# Editing a nanobody against a type VI secretion protein

The starting design is a 118-residue nanobody, modelled mainly against helices of a type VI secretion protein from Saezia sanguinis. The target sequence may cover only one domain.

Target: MINTRLIPIALACLFASHAFADDHAIMQRGYSPAESFRNFTLSQCVANGFQQHADIQKDAQIAAGGYLEIGHYPIEAYEEAVTLSKQFLAREYRTMAGQSLTLMKCIDLYHSDELTALVEKYEYALAHPDQEHGSN

Starting nanobody: QVQLQESGGGLVQAGGSLRLSCAASGSTFIILAAGWYRQAPGKEREFVAAIKASGRTRYADSVKGRFTISRDNAKNTVYLQMNSLKPEDTAVYYCAVFATTGGFELYWGQGTQVTVSS

Predicted structure:
Amino acid sequence: MINTRLIPIALACLFASHAFADDHAIMQRGYSPAESFRNFTLSQCVANGFQQHADIQKDAQIAAGGYLEIGHYPIEAYEEAVTLSKQFLAREYRTMAGQSLTLMKCIDLYHSDELTALVEKYEYALAHPDQEHGSN
Amino acid sequence: QVQLQESGGGLVQAGGSLRLSCAASGSTFIILAAGWYRQAPGKEREFVAAIKASGRTRYADSVKGRFTISRDNAKNTVYLQMNSLKPEDTAVYYCAVFATTGGFELYWGQGTQVTVSS
């Protein structure tokens, strides 16, 4: 039953497949295209902002991968979300004690006018596919 | 940390076929999505095809039925099989890979020329 060539490939794909095989459970939550994109944006912001905390980073990477997998926007939208999150993470939020407030930056990103503008841009593109310029 | 190498471009007669390859290399990464884009002289870059880690694909209307995107996870390689090529397919073809190496990044290849003669 088990093909030895497929087992090594399946093991490498199991990590990626676990992130994307669990998209069935994420799809059952009923998130809209916009909600999935905002959730991706938050999740990858956390992954990028907490790279020195491997357990947090890995959890957030898996979440972001799942929201990307079930997402409806083109690849360019997700790149723009990552770019925007890097801009928010680069902002100076430090307290007098030197804390970076990384989580607050990601929450501010989630609620930002900039992220809302990206959502509106790609919602418009979904509704008008004959006007796209090959960006998806 | 991820390097992309496109290959498989060249000169081909109309009606012919080419297979583009995009090999991703580097330390520890996972490809979440990949795609092919093209840019003809004097034009904006346009989407051609994309594939997600699940294997779901999307195509530009201009290439549907003629082009097939696929991936080989063992080789970390993404392919574009281009059949029934037309002169208007002439462009530099770029591989794009959305991957995580610690954070999330979109990586671009340097491009491979496809020229379709009439």

Numbering runs sequentially along each chain, without an antibody scheme. Structures are computed, and each edit's effect is inferred from those predictions rather than measured.

In CDR3, the nanobody's F98 rests on target F40, L68, Y78 and V82, while its F104 lies against target Q44, Q61 and A64. CDR2 hydrogen-bonds around target E69, and CDR1's A33 meets target I75. Each mutant is built on the baseline, the best design so far. All edits are in the nanobody, and the partners they touch are in the target.

## S54→H/R56→H/F104→M

S54 hydrogen-bonds to target E69, R56 forms a salt bridge with it, and F104 lies on Q44, Q61 and A64. How do two histidines and a methionine fare?

The mutant comes out behind in the prediction. M104 keeps those partners and adds F40, and H54 still meets E69, but H56 has no lasting contact. Losing the charge pair may contribute.

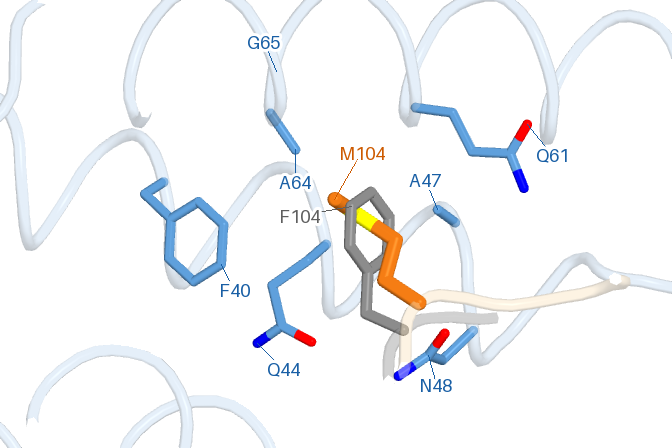
F104→M near target F40, Q44, Q61 and A64, with the old side chain gray, the new one orange and target residues blue. These views use one predicted model apiece and draw its polar contacts as dashes; a bond that most other predictions lack is treated as absent in the text.

## A53→R/R58→K/A99→V

In CDR2, A53 grazes target E69 and R58 grazes H72, while CDR3's A99 has no steady partner. What happens when these peripheral positions change?

The prediction puts this mutant ahead, making it the baseline. The pose shifts, R53's backbone hydrogen-bonds to E69, and K52 settles against L68. A closer CDR2 fit may help, though no edit is tested alone.

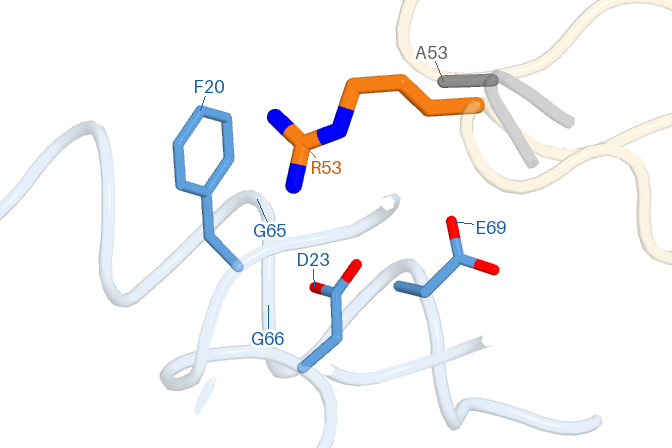
A53→R near target D23, G65, G66 and E69.

## R53→H/F98→W/T101→A

R53 bonds to target E69, T101 brushes Q61, and F98 sits among F40, L68, I75, Y78 and E79. What follows from a set that enlarges the ring at 98?

This mutant falls far behind, with no reliable pose to interpret. Tryptophan may crowd the pocket, but the other edits could also be responsible.

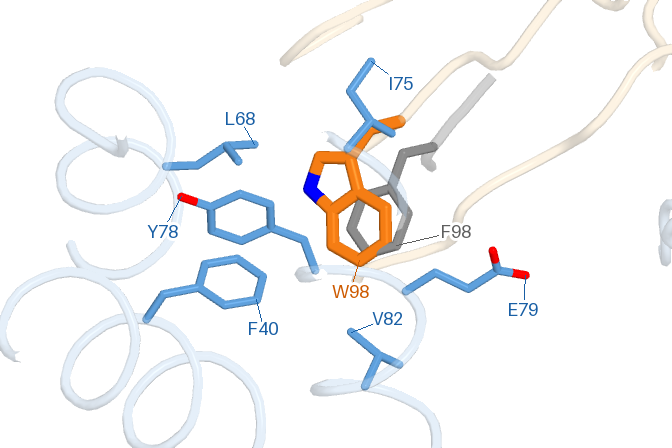
F98→W among target F40, L68, I75 and Y78.

## R53→S/K58→L/G102→Y

R53 and G102 bond through their backbones to target E69 and Q57, respectively, and K58 skims H72. Does swapping their side chains matter?

It does: the mutant lands far behind. The pose moves, yet S53 bonds to E69, and Y102 keeps Q57 while reaching Q51. The contacts don't explain the drop, though removing two positive charges near an acidic residue might.

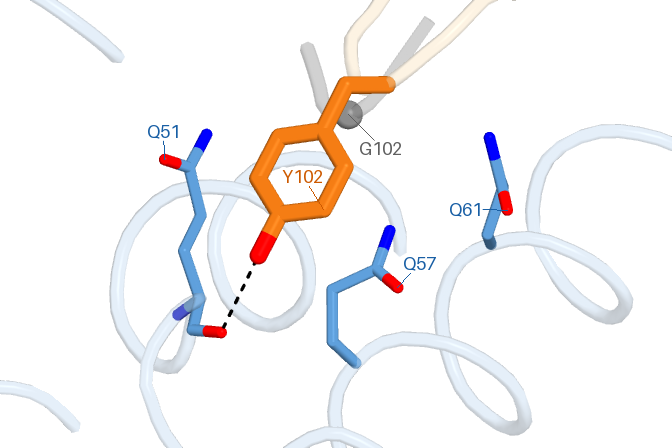
G102→Y near target Q51, Q57 and Q61.

## F98→I/G102→N/F104→A

F98 fills its pocket, G102 bonds to target Q57, and F104 covers Q44, Q61 and A64. How does CDR3 fare with asparagine for glycine and neither ring?

The prediction leaves it far behind. In a shifted pose, I98 retains only L68 and I75, and A104 leaves Q61 and A64, though it meets F40. N102's hydrogen bonds to Q51 and Q57 apparently cannot offset the lost packing.

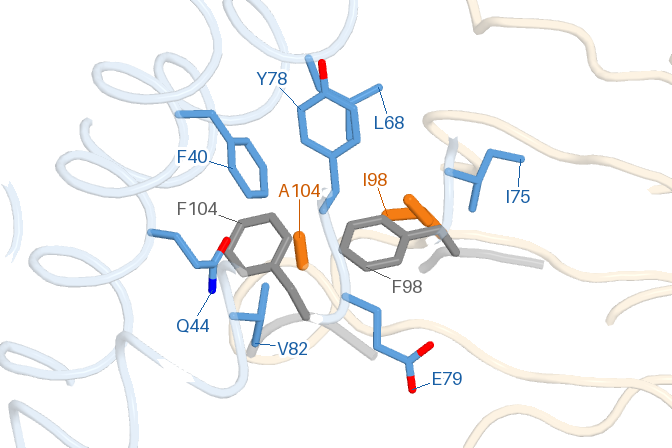
F104→A and F98→I near target F40, Q44, L68 and I75.

## A33→F

CDR1's A33 touches target I75. What does a phenyl ring do in place of its methyl group?

The mutant comes out ahead and becomes the baseline. The pose adjusts, F33 spans L68, I75 and Y78, and the nanobody's framework residue Y37 also reaches I75. This lone edit earns the credit, probably by covering hydrophobic surface that alanine leaves open.

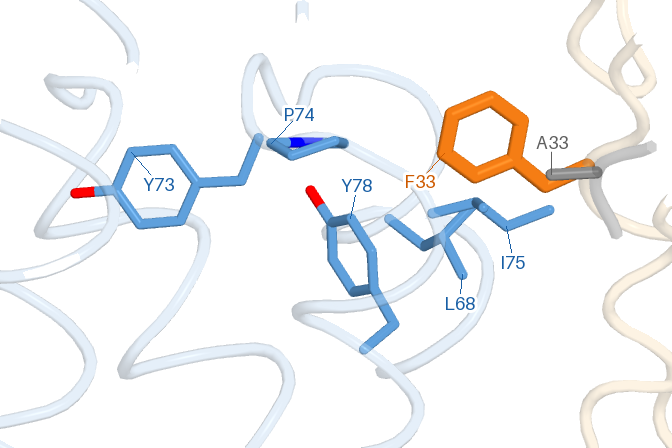
A33→F beside target L68, I75 and Y78.

## T28→N/F33→I/T100→L

T28 has no regular partner, F33 rests on target L68, I75 and Y78, and T100 hydrogen-bonds to Q61. Where do these edits leave the design?

It comes out about level, so the baseline stays. I33 keeps the same partners, and L100 lies against Q61 without the hydrogen bond. An aliphatic side chain seems workable at 33, although opposing effects could cancel.

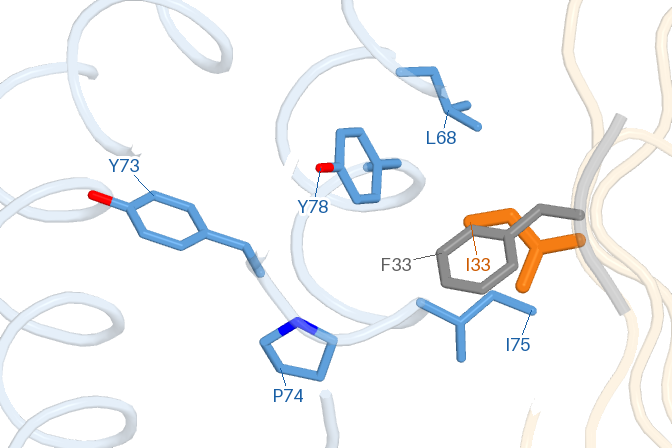
F33→I beside target L68, I75 and Y78.

## T100→Y/G102→S/F104→P

T100 bonds to target Q61, G102 bonds to Q57, and F104 spreads over Q44, Q61 and A64. How does the loop take this combination?

The mutant trails far behind in the prediction. The pose changes, Y100 leans on Q61, S102 keeps Q57, and P104 touches only Q44. Proline covers less surface and restricts the backbone, either of which could hurt.

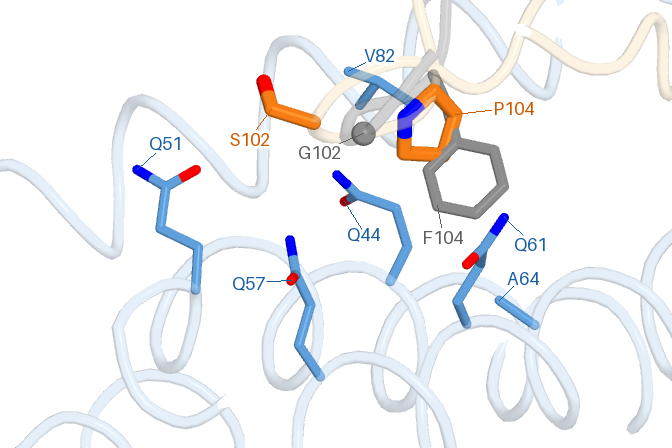
F104→P and G102→S near target Q44, Q57, Q61 and A64.

## L32→I/R56→N/K58→Y

L32 touches target L68, K58 touches N136, and R56 lies on I70 while bonding to the backbone of E69 and G71. What comes of replacing them?

The result falls behind the baseline. I32 and Y58 keep their partners, but N56 only brushes E69, and R53 loses its bond there. Asparagine may be too short to reach as arginine does.

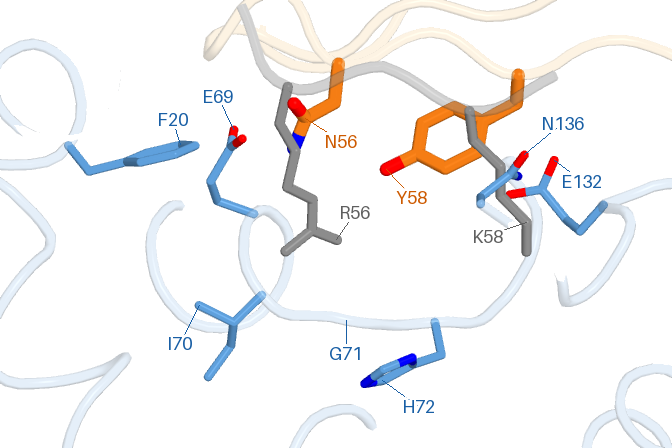
R56→N and K58→Y near target E69, I70, G71 and N136.

## F29→L/T100→L/T101→S

Of these residues, only T100 has a steady contact, its hydrogen bond to target Q61. How does leucine fare there with different companions?

This mutant moves ahead in the prediction and is the new baseline. L100 rests against Q61, G102 loses its bond to Q57, and L29 and S101 make no steady contact. Leucine may suit glutamine's methylene groups, but T100→L also appears in the level mutant, so the credit is uncertain.

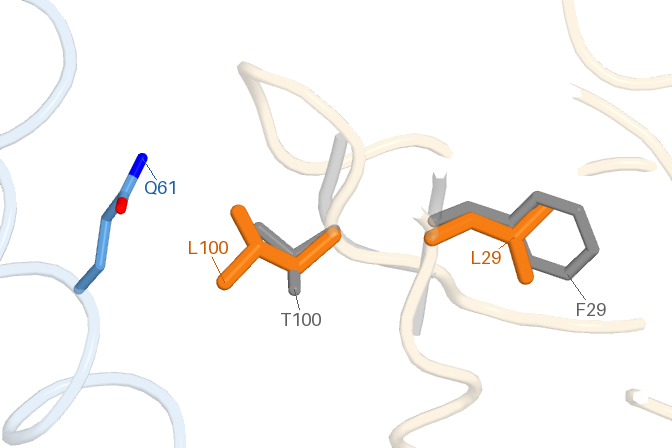
T100→L and F29→L, with target Q61.

## F98→M

F98 now contacts target F40, L68, I75, Y78 and V82. Can a flexible hydrophobic chain do the same job?

Methionine comes out behind. It keeps I75 and Y78 and meets E79, but gives up F40, L68 and V82. The broad, rigid ring probably fills this pocket more completely.

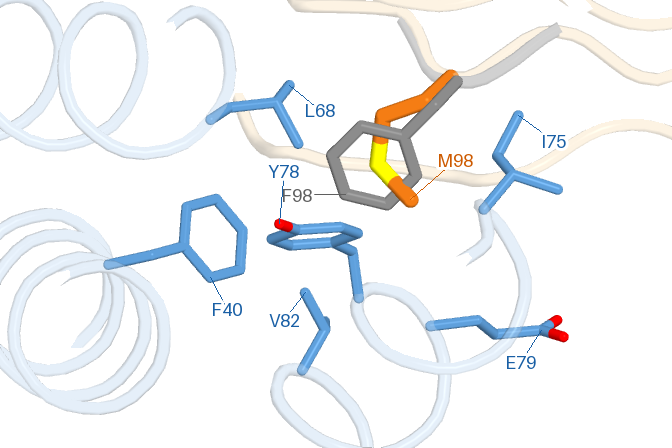
F98→M among target F40, L68, I75, Y78 and V82.

## F33→I/K52→L/A96→L

F33 covers target L68, P74, I75 and Y78, and A96 grazes I75. K52 hydrogen-bonds to the backbone of L68, E69 and G71. What if all three become branched hydrophobic residues?

The prediction places the mutant far behind. L96 gains packing against I75 and I33 loses P74, while L52 touches L68 and E69 but has no side-chain donor for their carbonyls. Since F33→I appears in a level mutant, losing lysine is the leading suspect, though crowding at 96 is possible.

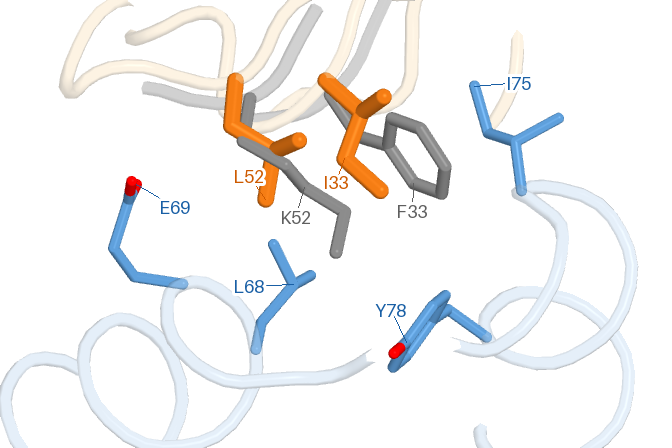
F33→I and K52→L near target L68, E69, I75 and Y78, with the old binder overlaid on the new pose.

## F104→R

F104 lies across target Q44, Q61 and A64. How does arginine fare beside those glutamines?

This single edit puts the design far behind. R104 finds no stable partner, the pose shifts, and the nanobody's F33 loses L68 and Y78. The ring at 104 seems to steady the wider interface, which a flexible, charged chain fails to do.

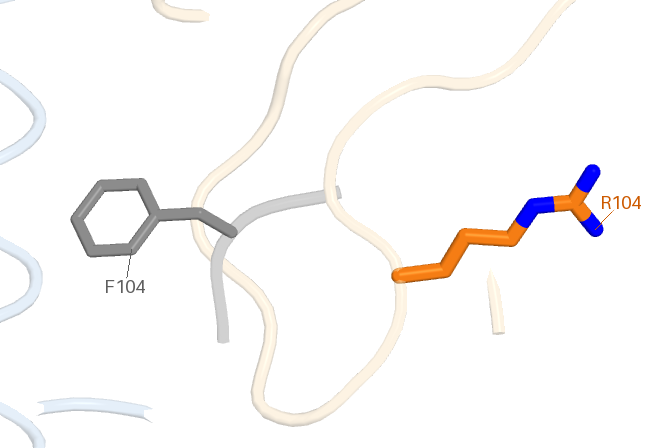
F104→R, with the old binder overlaid on the new pose and no target residue near enough to draw.

## K52→N/R56→L/F98→L

K52 and R56 bond to the target backbone around E69, and F98 occupies its hydrophobic pocket. What do shorter side chains do at these sites?

The mutant comes out far behind, and no dependable pose emerges. Disturbing the polar and hydrophobic anchors together is a plausible cause, but their shares cannot be separated.

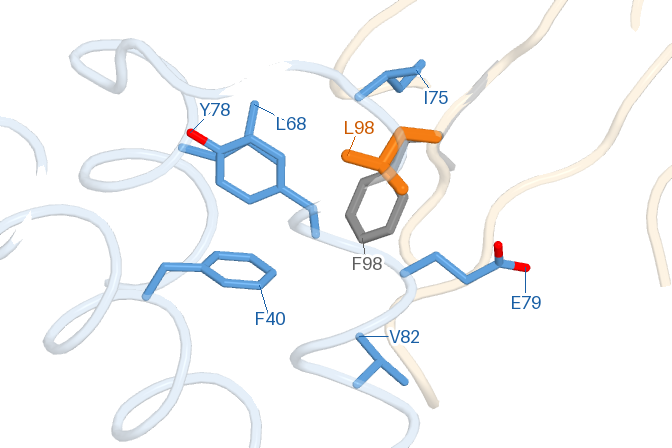
F98→L near target F40, L68, I75 and Y78, with the mutant overlaid on the earlier design's pose.

## L32→A/G35→A/F104→D

L32 rests on target L68, G35 skims I75, and F104 covers Q44, Q61 and A64. How do two alanines and an aspartate compare?

They leave the design far behind in the prediction. A35 meets I75, but A32 hardly reaches L68 and D104 retains only Q44. Reduced hydrophobic coverage at both 32 and 104 is a likely reason.

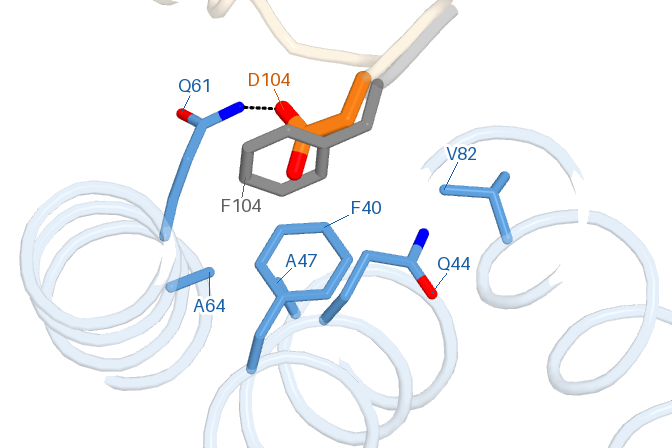
F104→D near target Q44, Q61 and A64.

## E105→A

CDR3's E105 pairs with target K86 in the starting design but has no steady partner in the baseline. Does its charge matter?

The prediction is essentially unchanged, and the baseline stands. A105 also makes no lasting contact, suggesting that this side chain contributes little here.

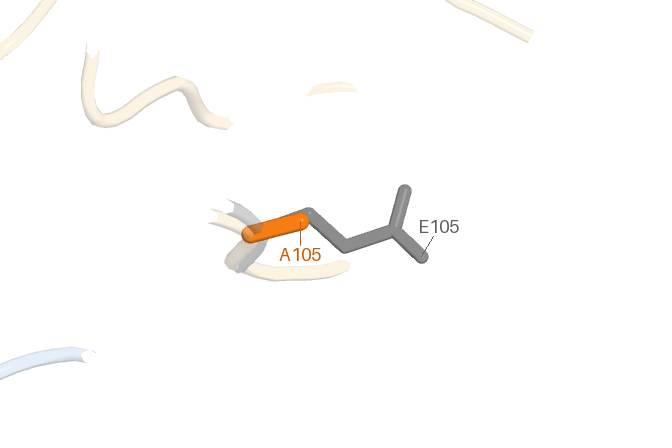
E105→A, with no target residue near enough to draw.

## What this target wants

The best design carries F29→L/A33→F/A53→R/R58→K/A99→V/T100→L/T101→S. It comes out far ahead of the start, with a confidently predicted interface.

Final nanobody: QVQLQESGGGLVQAGGSLRLSCAASGSTLIILFAGWYRQAPGKEREFVAAIKRSGRTKYADSVKGRFTISRDNAKNTVYLQMNSLKPEDTAVYYCAVFVLSGGFELYWGQGTQVTVSS

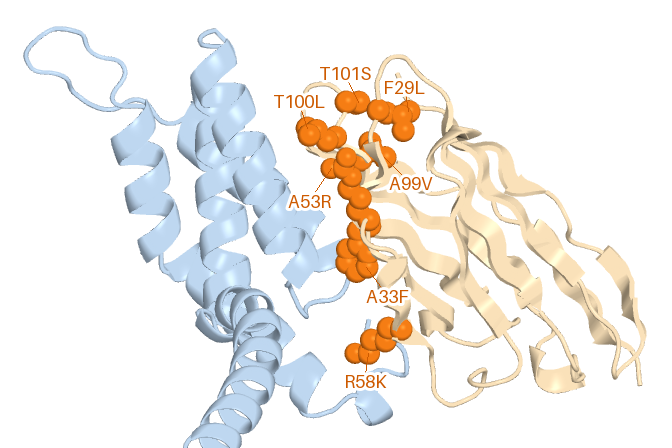
The final complex, with the target pale blue, the nanobody pale orange and side chains that differ from the start as orange spheres.

The predictions favor broad hydrophobic coverage of target L68, I75 and Y78. Phenylalanine at nanobody position 98 and a large nonpolar residue at 33 supply it, flanked by L32 and L106. They also favor phenylalanine at 104, across target Q44, Q61 and A64, with leucine at 100 suiting Q61. Single edits support the choices at 33, 98 and 104.

Around target E69, the predictions favor long, basic hydrogen-bond donors at nanobody positions 52 and 56, with R53 alongside, although this evidence comes from combined edits. Position 105 tolerates alanine.

The edits to avoid are those that replace the ring at 98, put small or charged residues at 104, or strip the donors from CDR2. Keeping glycine at 102 is also prudent, since every mutant that replaces it, always with other edits, falls far behind in the prediction.